User: How does this 70-residue minibinder sit on its target, a winged helix-turn-helix transcriptional regulator from Gilvimarinus?

Target: MLTDEYRYKILKLLEDNASITQRELAGQLDVSLGWVNACLKQMGDEQLIQAQRSAGQPQYAYQITPCGQRTRRSIAVSVLSTKKSERAALERDISELEAELKQRDTSARGALRANS

Starting design: SKEELLKTLEKFLKEAKDDPEVQKLLKELINEVKKGGSSEEIRKAGKKVFEDGQYDDLYEFLEEFGINLD

In silico complex, binder last:
Amino acid sequence: MLTDEYRYKILKLLEDNASITQRELAGQLDVSLGWVNACLKQMGDEQLIQAQRSAGQPQYAYQITPCGQRTRRSIAVSVLSTKKSERAALERDISELEAELKQRDTSARGALRANS
Amino acid sequence: SKEELLKTLEKFLKEAKDDPEVQKLLKELINEVKKGGSSEEIRKAGKKVFEDGQYDDLYEFLEEFGINLD
């Protein structure tokens, strides 16, 4: 399933290397070649990119449209916000677990003192 | 040779995992090759695959086997 994170990653890779092949995209994203092709078709349908090939040339080139550039930036802002929220939630969970483990250690030491 | 063509097309078919439209077109191309379709029928089937599945090395591969997509 094509997510906004993958839309961002694909758009960034295309901007960084206009001659990138589908196999290179698949390798860098650690996905199948077919998945990349399906995603590029969907992103073309969404008008984020435009596929072009000259007769006799073996490779399609993918140009990022102005809509694609705006979408990439919008996604980056949204994903960054989500990632910051996830980090904060994870930090709270870690703190709760650390406090629980410290409390159990303190209770275990207290029990040993009470028995002595 | 025909065996090498089919072997490589089967490789592309495996790589078309998650791309059902290209899988269908590749199977059609493979069938044309297996049944001994005319050069024009094979070329047309190959063109359909390449236009929907923009796999980088498919063009050069088919050209090496005498299948001109342009």

Model: Binder Glu15, Asp18, Asp19 and Glu21 meet a largely helical target surface that includes Arg23, Ser32 to Trp35, Asn37 and Lys41. Binder residues 54 to 57 lie centrally, around target Gln22, Arg23 and Asn37, while binder Phe50, Tyr59 and Asp70 reach the target loop spanning Arg53 to Tyr60. All structures and binding outcomes here are computed estimates, not measurements.

User: What does Ala16Leu + Phe50Leu + Glu51Ser do to the binder?

Model: It is predicted to weaken binding greatly. Phe50 in helix 3 originally rests against target Arg53 and Tyr60, while its neighbour Glu51 and Ala16 in helix 1 only graze the target. The variant has no reliable placement, so contacts cannot explain the loss.

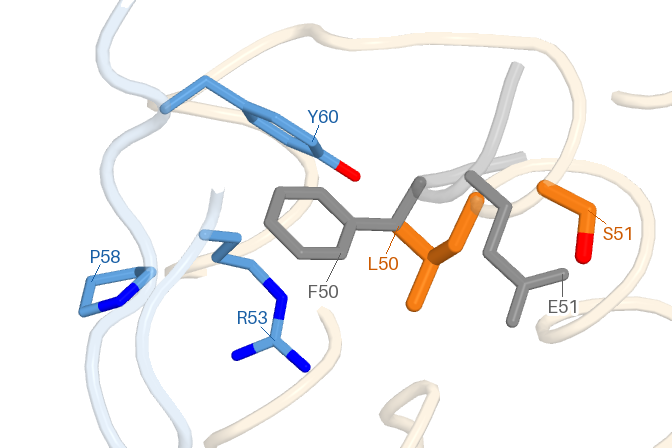
Phe50Leu and Glu51Ser near target Arg53 and Tyr60, with old side chains gray, new ones orange and target residues blue. The close-ups each come from a single predicted structure, whose polar contacts are dashed; a bond that most other predictions lack is treated as absent in the text.

User: And Phe50Ile + Gln54Met + Tyr55Pro?

Model: This is expected to be a much weaker binder than the start, with no dependable binding position. In the central loop, Gln54 originally makes backbone hydrogen bonds to target Gln22 and Asn37. An adjacent proline could distort that backbone, though its effect is not isolated.

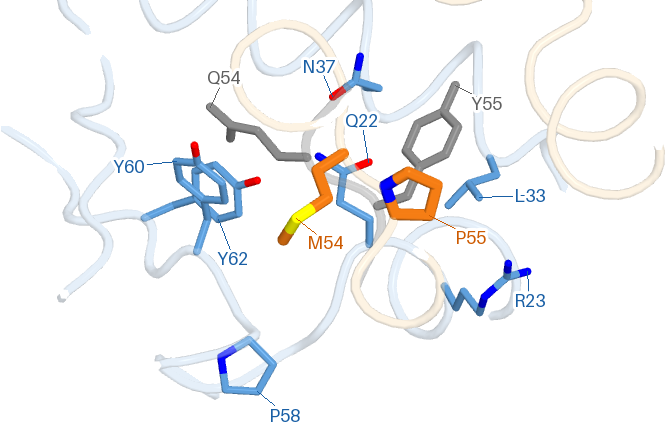
Gln54Met and Tyr55Pro overlaid on the earlier pose, near target Gln22, Leu33 and Asn37.

User: What about Asp19Asn + Gln54Glu + Asp56Glu?

Model: Binding is predicted to weaken. Neutral Asn19, in the first loop, gives up a salt bridge to target Lys41, and Glu54 loses the hydrogen bond to target Tyr62. In helix 4, Glu56 reaches the backbone of target Tyr60 in place of Arg23.

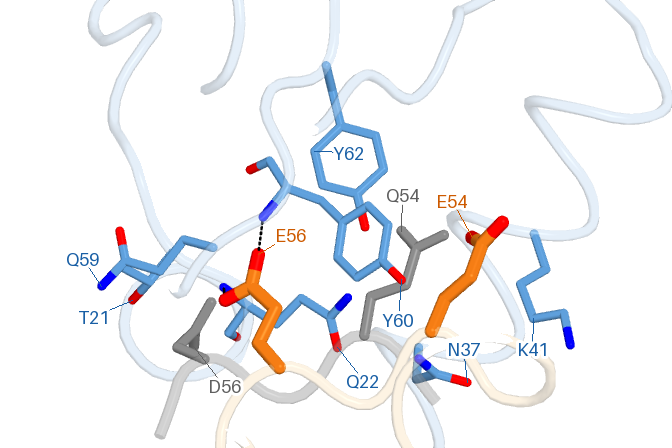
Asp56Glu and Gln54Glu near target Gln22, Tyr60 and Tyr62.

User: How does Phe50Leu + Asp56Gln + Tyr59Ser fare?

Model: It is predicted to weaken binding sharply, and its position is uncertain. Asp56 originally bonds to the backbone of target Gln22 and Arg23, and Tyr59 in helix 4 covers target Gly56 to Pro58. Losing the carboxylate and the ring may loosen both patches.

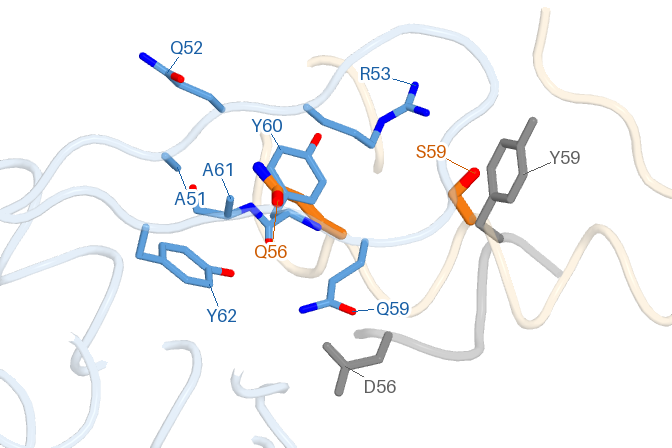
Asp56Gln and Tyr59Ser overlaid on the earlier pose, near target Arg53, Gln59 and Tyr60.

User: And Ala16Met + Asp19Ser + Gln54Met?

Model: This is expected to be a stronger binder and becomes the working design. Met54 keeps the backbone bonds and nestles among target Leu40, Lys41, Ala51, Tyr60 and Tyr62, which plausibly suit a flexible, nonpolar chain. Met16 adds packing against target Leu33 and Asn37. Ser19 still bonds to target Asn37 but lacks the salt bridge. The three substitutions share the credit.

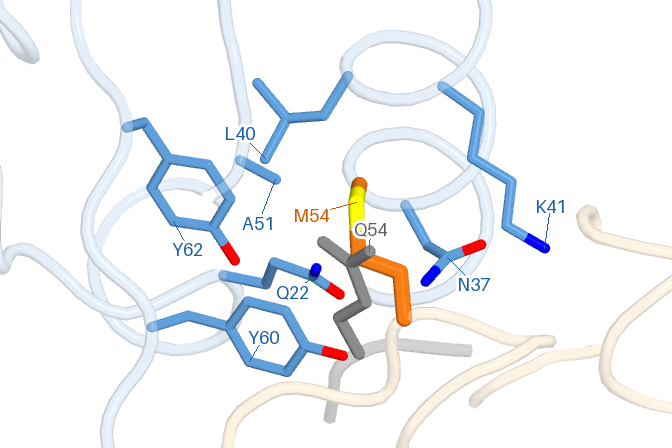
Gln54Met among target Leu40, Lys41, Ala51, Tyr60 and Tyr62.

User: From there, what does Phe50Tyr + Gly53Lys + Phe61Tyr do?

Model: It is predicted to weaken binding greatly. Lys53 in helix 3 brings a positive charge beside target Lys41, a likely repulsion. Tyr50 gains hydrogen bonds to target Arg53 and Pro58, apparently without compensating. Position 61 in helix 4 makes no lasting contact either way.

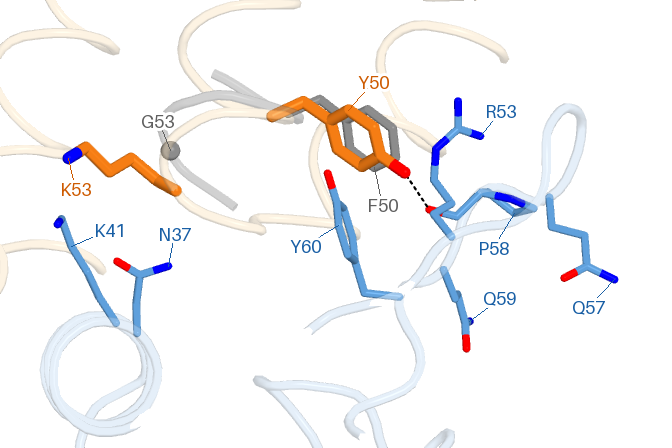
Phe50Tyr and Gly53Lys near target Lys41, Arg53 and Pro58.

User: What about Asp18Glu + Glu21Leu + Met54Phe?

Model: A weaker binder is expected. Leu21 in helix 2 cannot keep the salt bridge to target Lys41, and Phe54 loses touch with target Leu40, perhaps because a rigid ring fits less readily. Glu18 preserves the contacts of Asp18 in the first loop.

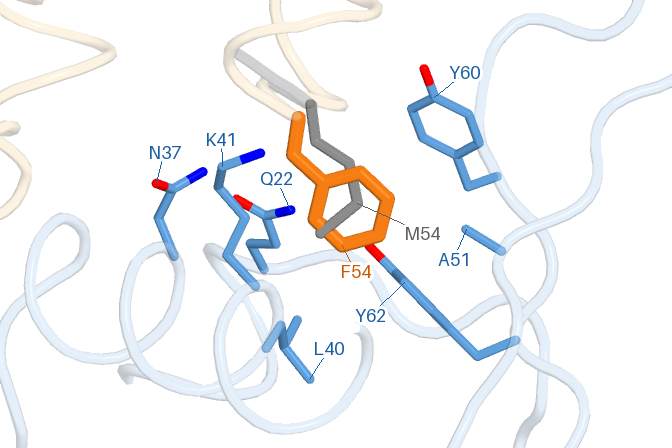
Met54Phe near target Leu40, Lys41 and Tyr60.

User: And Phe12Leu + Glu15Gly + Met16Asp?

Model: These helix 1 substitutions are predicted to weaken binding severely, leaving no trustworthy placement. Gly15 removes the side chain that pairs with target Arg23, and Asp16 puts charge where methionine meets nonpolar target Leu33. Either could hurt, while Phe12 has little contact to lose.

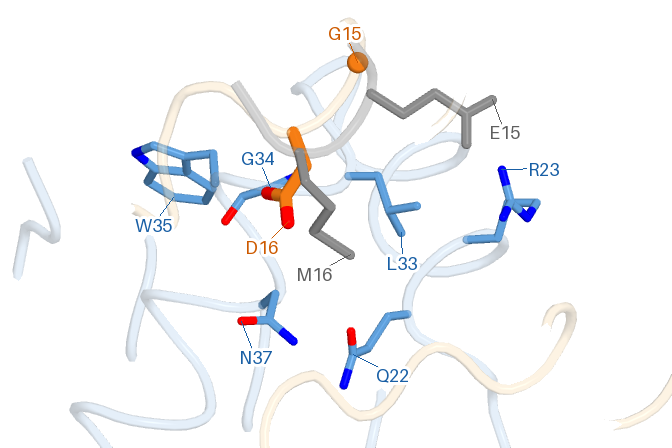
Met16Asp and Glu15Gly overlaid on the earlier pose, near target Arg23, Leu33 and Gly34.

User: How about Phe12Gln + Phe50Ile + Met54Asp?

Model: This variant is expected to be a far weaker binder and cannot be positioned reliably. Asp54 would bring a short, charged group to where methionine meets target Leu40 and Ala51. Burying it is probably costly, although the other substitutions may contribute.

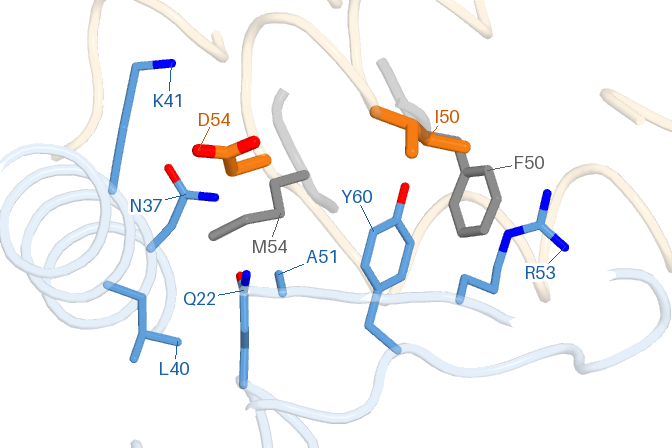
Met54Asp and Phe50Ile near target Leu40, Ala51 and Tyr60.

User: And Val22Ala + Phe50Ile + Glu63Lys?

Model: Binding is predicted to weaken greatly. Ile50 loses the packing against target Arg53 and the backbone bond to target Tyr60, perhaps because it branches close to the backbone. Position 22 in helix 2 stays marginal, and position 63 still makes no stable contact.

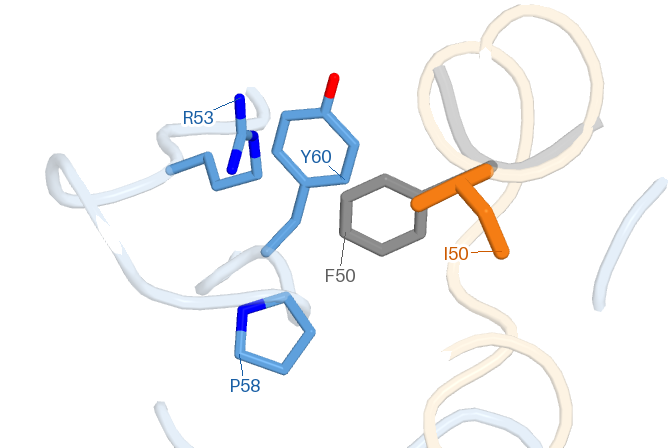
Phe50Ile near target Arg53, Pro58 and Tyr60.

User: What does Phe12Trp + Phe50Leu + Asp56Glu give?

Model: It is expected to be a weaker binder. Leu50 retains contact with target Arg53 and the backbone bond to target Tyr60, but no longer packs against that tyrosine. Glu56 exchanges target Thr21 and Tyr62 for Gln59 and the Tyr60 backbone. Trp12 remains peripheral, and no single cause stands out.

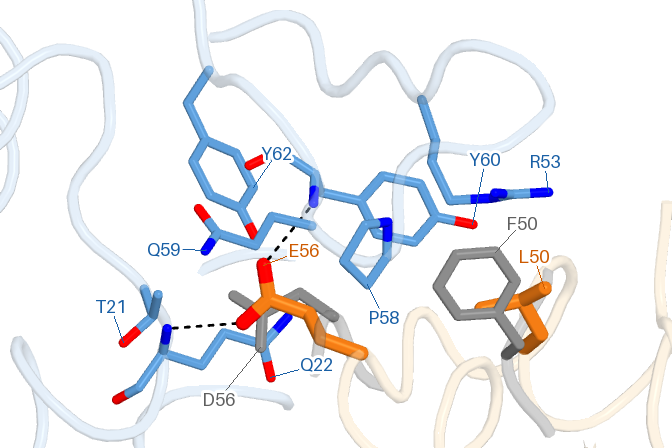
Asp56Glu and Phe50Leu near target Gln22, Arg53, Gln59 and Tyr60.

User: And Phe50Met + Glu51Asp + Asp56Asn?

Model: Together they are predicted to weaken binding sharply. Met50 only brushes target Tyr60, and the shorter Asp51 loses the working design's salt bridge to target Arg53. Neutral Asn56 lets go of the target Gln22 backbone, suggesting that this helix start prefers an acid.

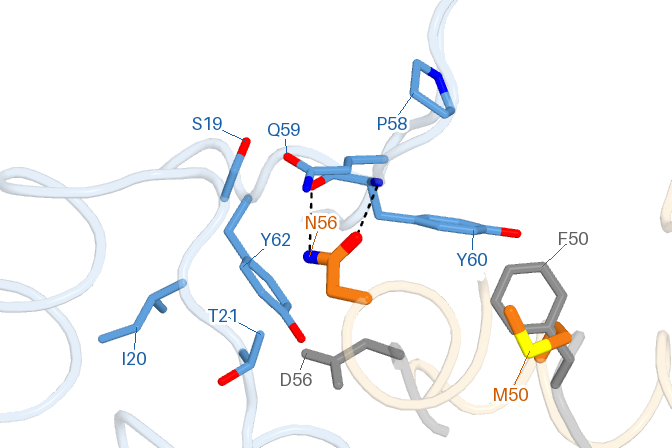
Asp56Asn and Phe50Met near target Thr21, Pro58 and Tyr60.

User: What about Glu15Ala + Asp56Glu + Phe61Ile?

Model: A much weaker binder is expected. Ala15 loses the salt bridge to target Arg23, the packing against Leu33 and the backbone bond to Gly34, a plausible cause. Glu56 remains well engaged. Ile61 has no regular target contact, though it could affect the binder's fold.

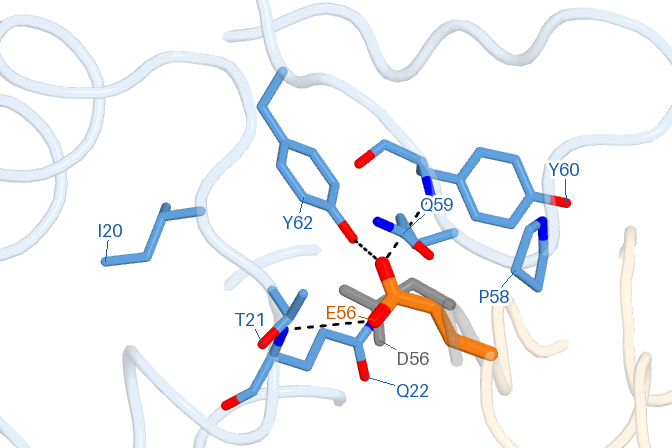
Asp56Glu near target Gln22, Gln59, Tyr60 and Tyr62.

User: And Val22Ala + Phe50Ile + Asp56Pro?

Model: This is predicted to weaken binding greatly, with no clear bound arrangement. Proline cannot reproduce the hydrogen bonds from Asp56 to target Gln22 and Tyr62, and Ile50 may again pack poorly.

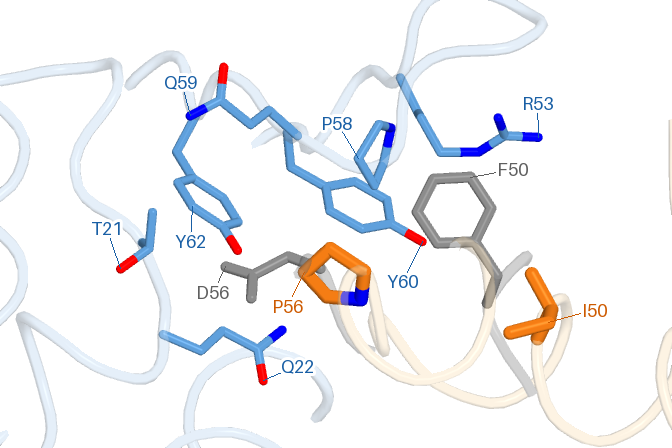
Asp56Pro and Phe50Ile near target Gln22, Arg53 and Tyr62.

User: How does Phe12Gln + Glu51Gln + Gly53Asp fare?

Model: It is expected to be a far weaker binder, and its placement is unresolved. Gln51 removes the charge that pairs with target Arg53. Gly53 lies close enough to bond through its backbone to target Asn37 and Lys41, so even an acidic side chain may crowd it.

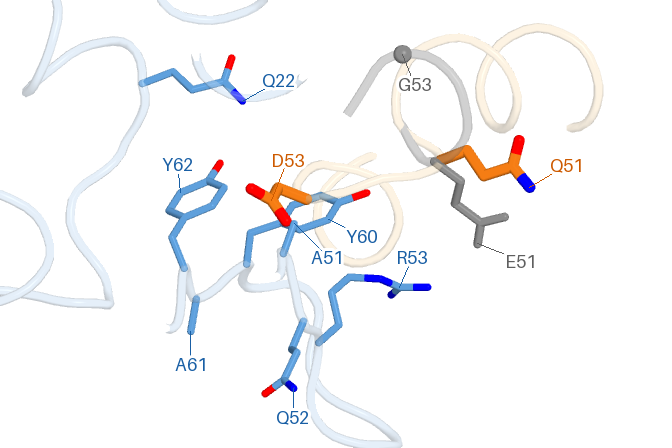
Gly53Asp and Glu51Gln overlaid on the earlier pose, near target Arg53, Tyr60 and Tyr62.

User: And Phe50Leu + Tyr55Phe + Asp56Glu?

Model: This is predicted to strengthen binding, and all three substitutions enter the working design. Phe55 settles against target Leu33, which Tyr55 only skims, while Glu56 bonds to the backbone of target Gln22 and Tyr60. Leu50 keeps contact with target Arg53. Leu50 and Glu56 fare worse when accompanied by Phe12Trp, so removing the hydroxyl at 55 may help, Trp12 may hurt, or both.

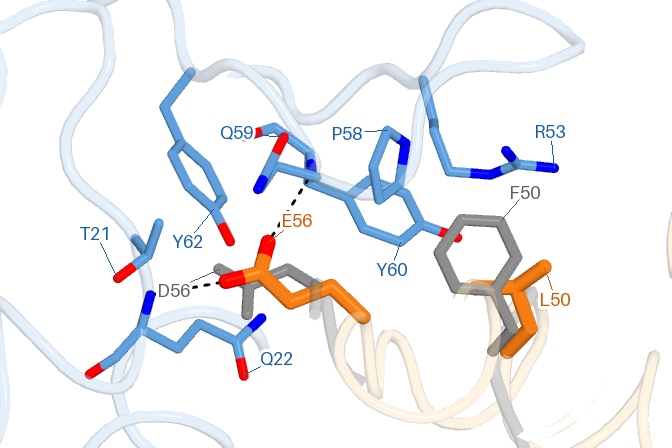
Asp56Glu and Phe50Leu beside target Gln22, Arg53, Gln59 and Tyr60.

User: From there, what does Glu21Asp + Leu50Lys + Gly53His do?

Model: Binding is predicted to weaken severely. The shorter Asp21 no longer reaches target Lys41, and Lys50 is probably repelled by target Arg53. His53 leans on target Lys41, while binder Ser19 and Met54 lose their bonds to target Asn37.

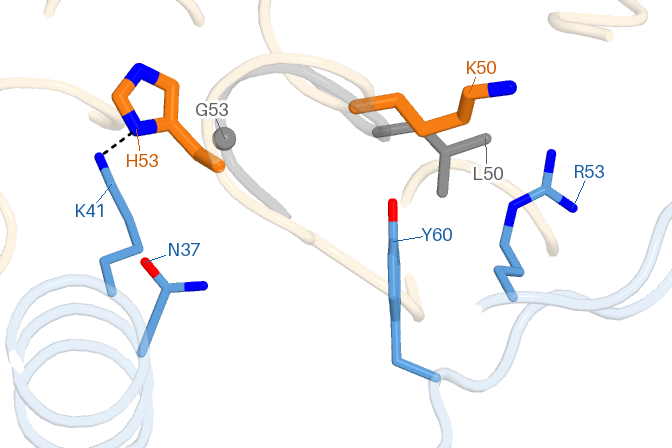
Gly53His and Leu50Lys near target Asn37, Lys41 and Arg53.

User: What about Asp18Glu + Asp57Leu + Tyr59Phe?

Model: It is expected to be a weaker binder. Leu57 in helix 4 trades a salt bridge with target Arg23 for contact with Leu33, and Phe59 loses target Arg53 and Gln57. Glu18 keeps the same partners, making it a less likely cause.

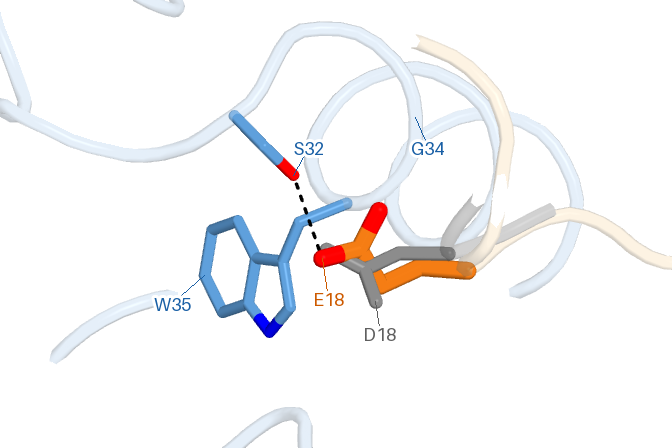
Asp18Glu near target Ser32, Gly34 and Trp35.

User: And Leu50Ile + Phe55Pro + Glu56Asp?

Model: This is predicted to weaken binding greatly. Ile50 loses its packing against target Arg53, Pro55 leaves target Leu33, and neighbouring Met54 loses target Lys41 and Ala51. Asp56 keeps the bond to target Gln22 and serves in earlier working designs, so the lost packing seems more to blame.

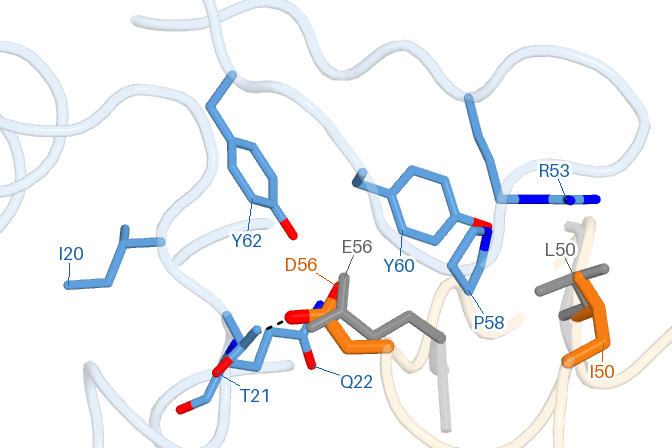
Glu56Asp and Leu50Ile near target Thr21, Gln22, Arg53 and Tyr60.

User: Which design comes out best, and what does this target want?

Model: The best carries Ala16Met + Asp19Ser + Phe50Leu + Gln54Met + Tyr55Phe + Asp56Glu. It is expected to be a much stronger binder than the start, with a confidently modelled interface.

Final design: SKEELLKTLEKFLKEMKDSPEVQKLLKELINEVKKGGSSEEIRKAGKKVLEDGMFEDLYEFLEEFGINLD

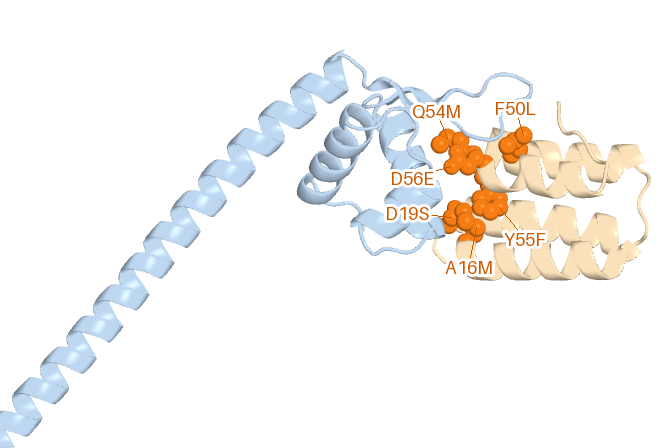
The final complex, with the target pale blue, the binder pale orange and side chains differing from the start as orange spheres.

The predictions favor a nonpolar centre: flexible methionine at binder position 54 against target Leu40, Ala51 and Tyr60, with binder Met16 and Phe55 covering target Leu33. Around it they favor acids, with binder Glu15 and Asp57 facing target Arg23, binder Glu21 reaching target Lys41, and glutamate or aspartate at 56 meeting the target Gln22 backbone. The target loop from Arg53 to Tyr60 appears best served by leucine or phenylalanine at binder position 50 and tyrosine at 59. Glycine is favored at binder position 53.

The predictions disfavor variants with isoleucine at 50, proline at 55 or 56, aspartate replacing either methionine, or lysine beside target Lys41 or Arg53. Because every variant combines substitutions, these preferences for individual positions remain inferences.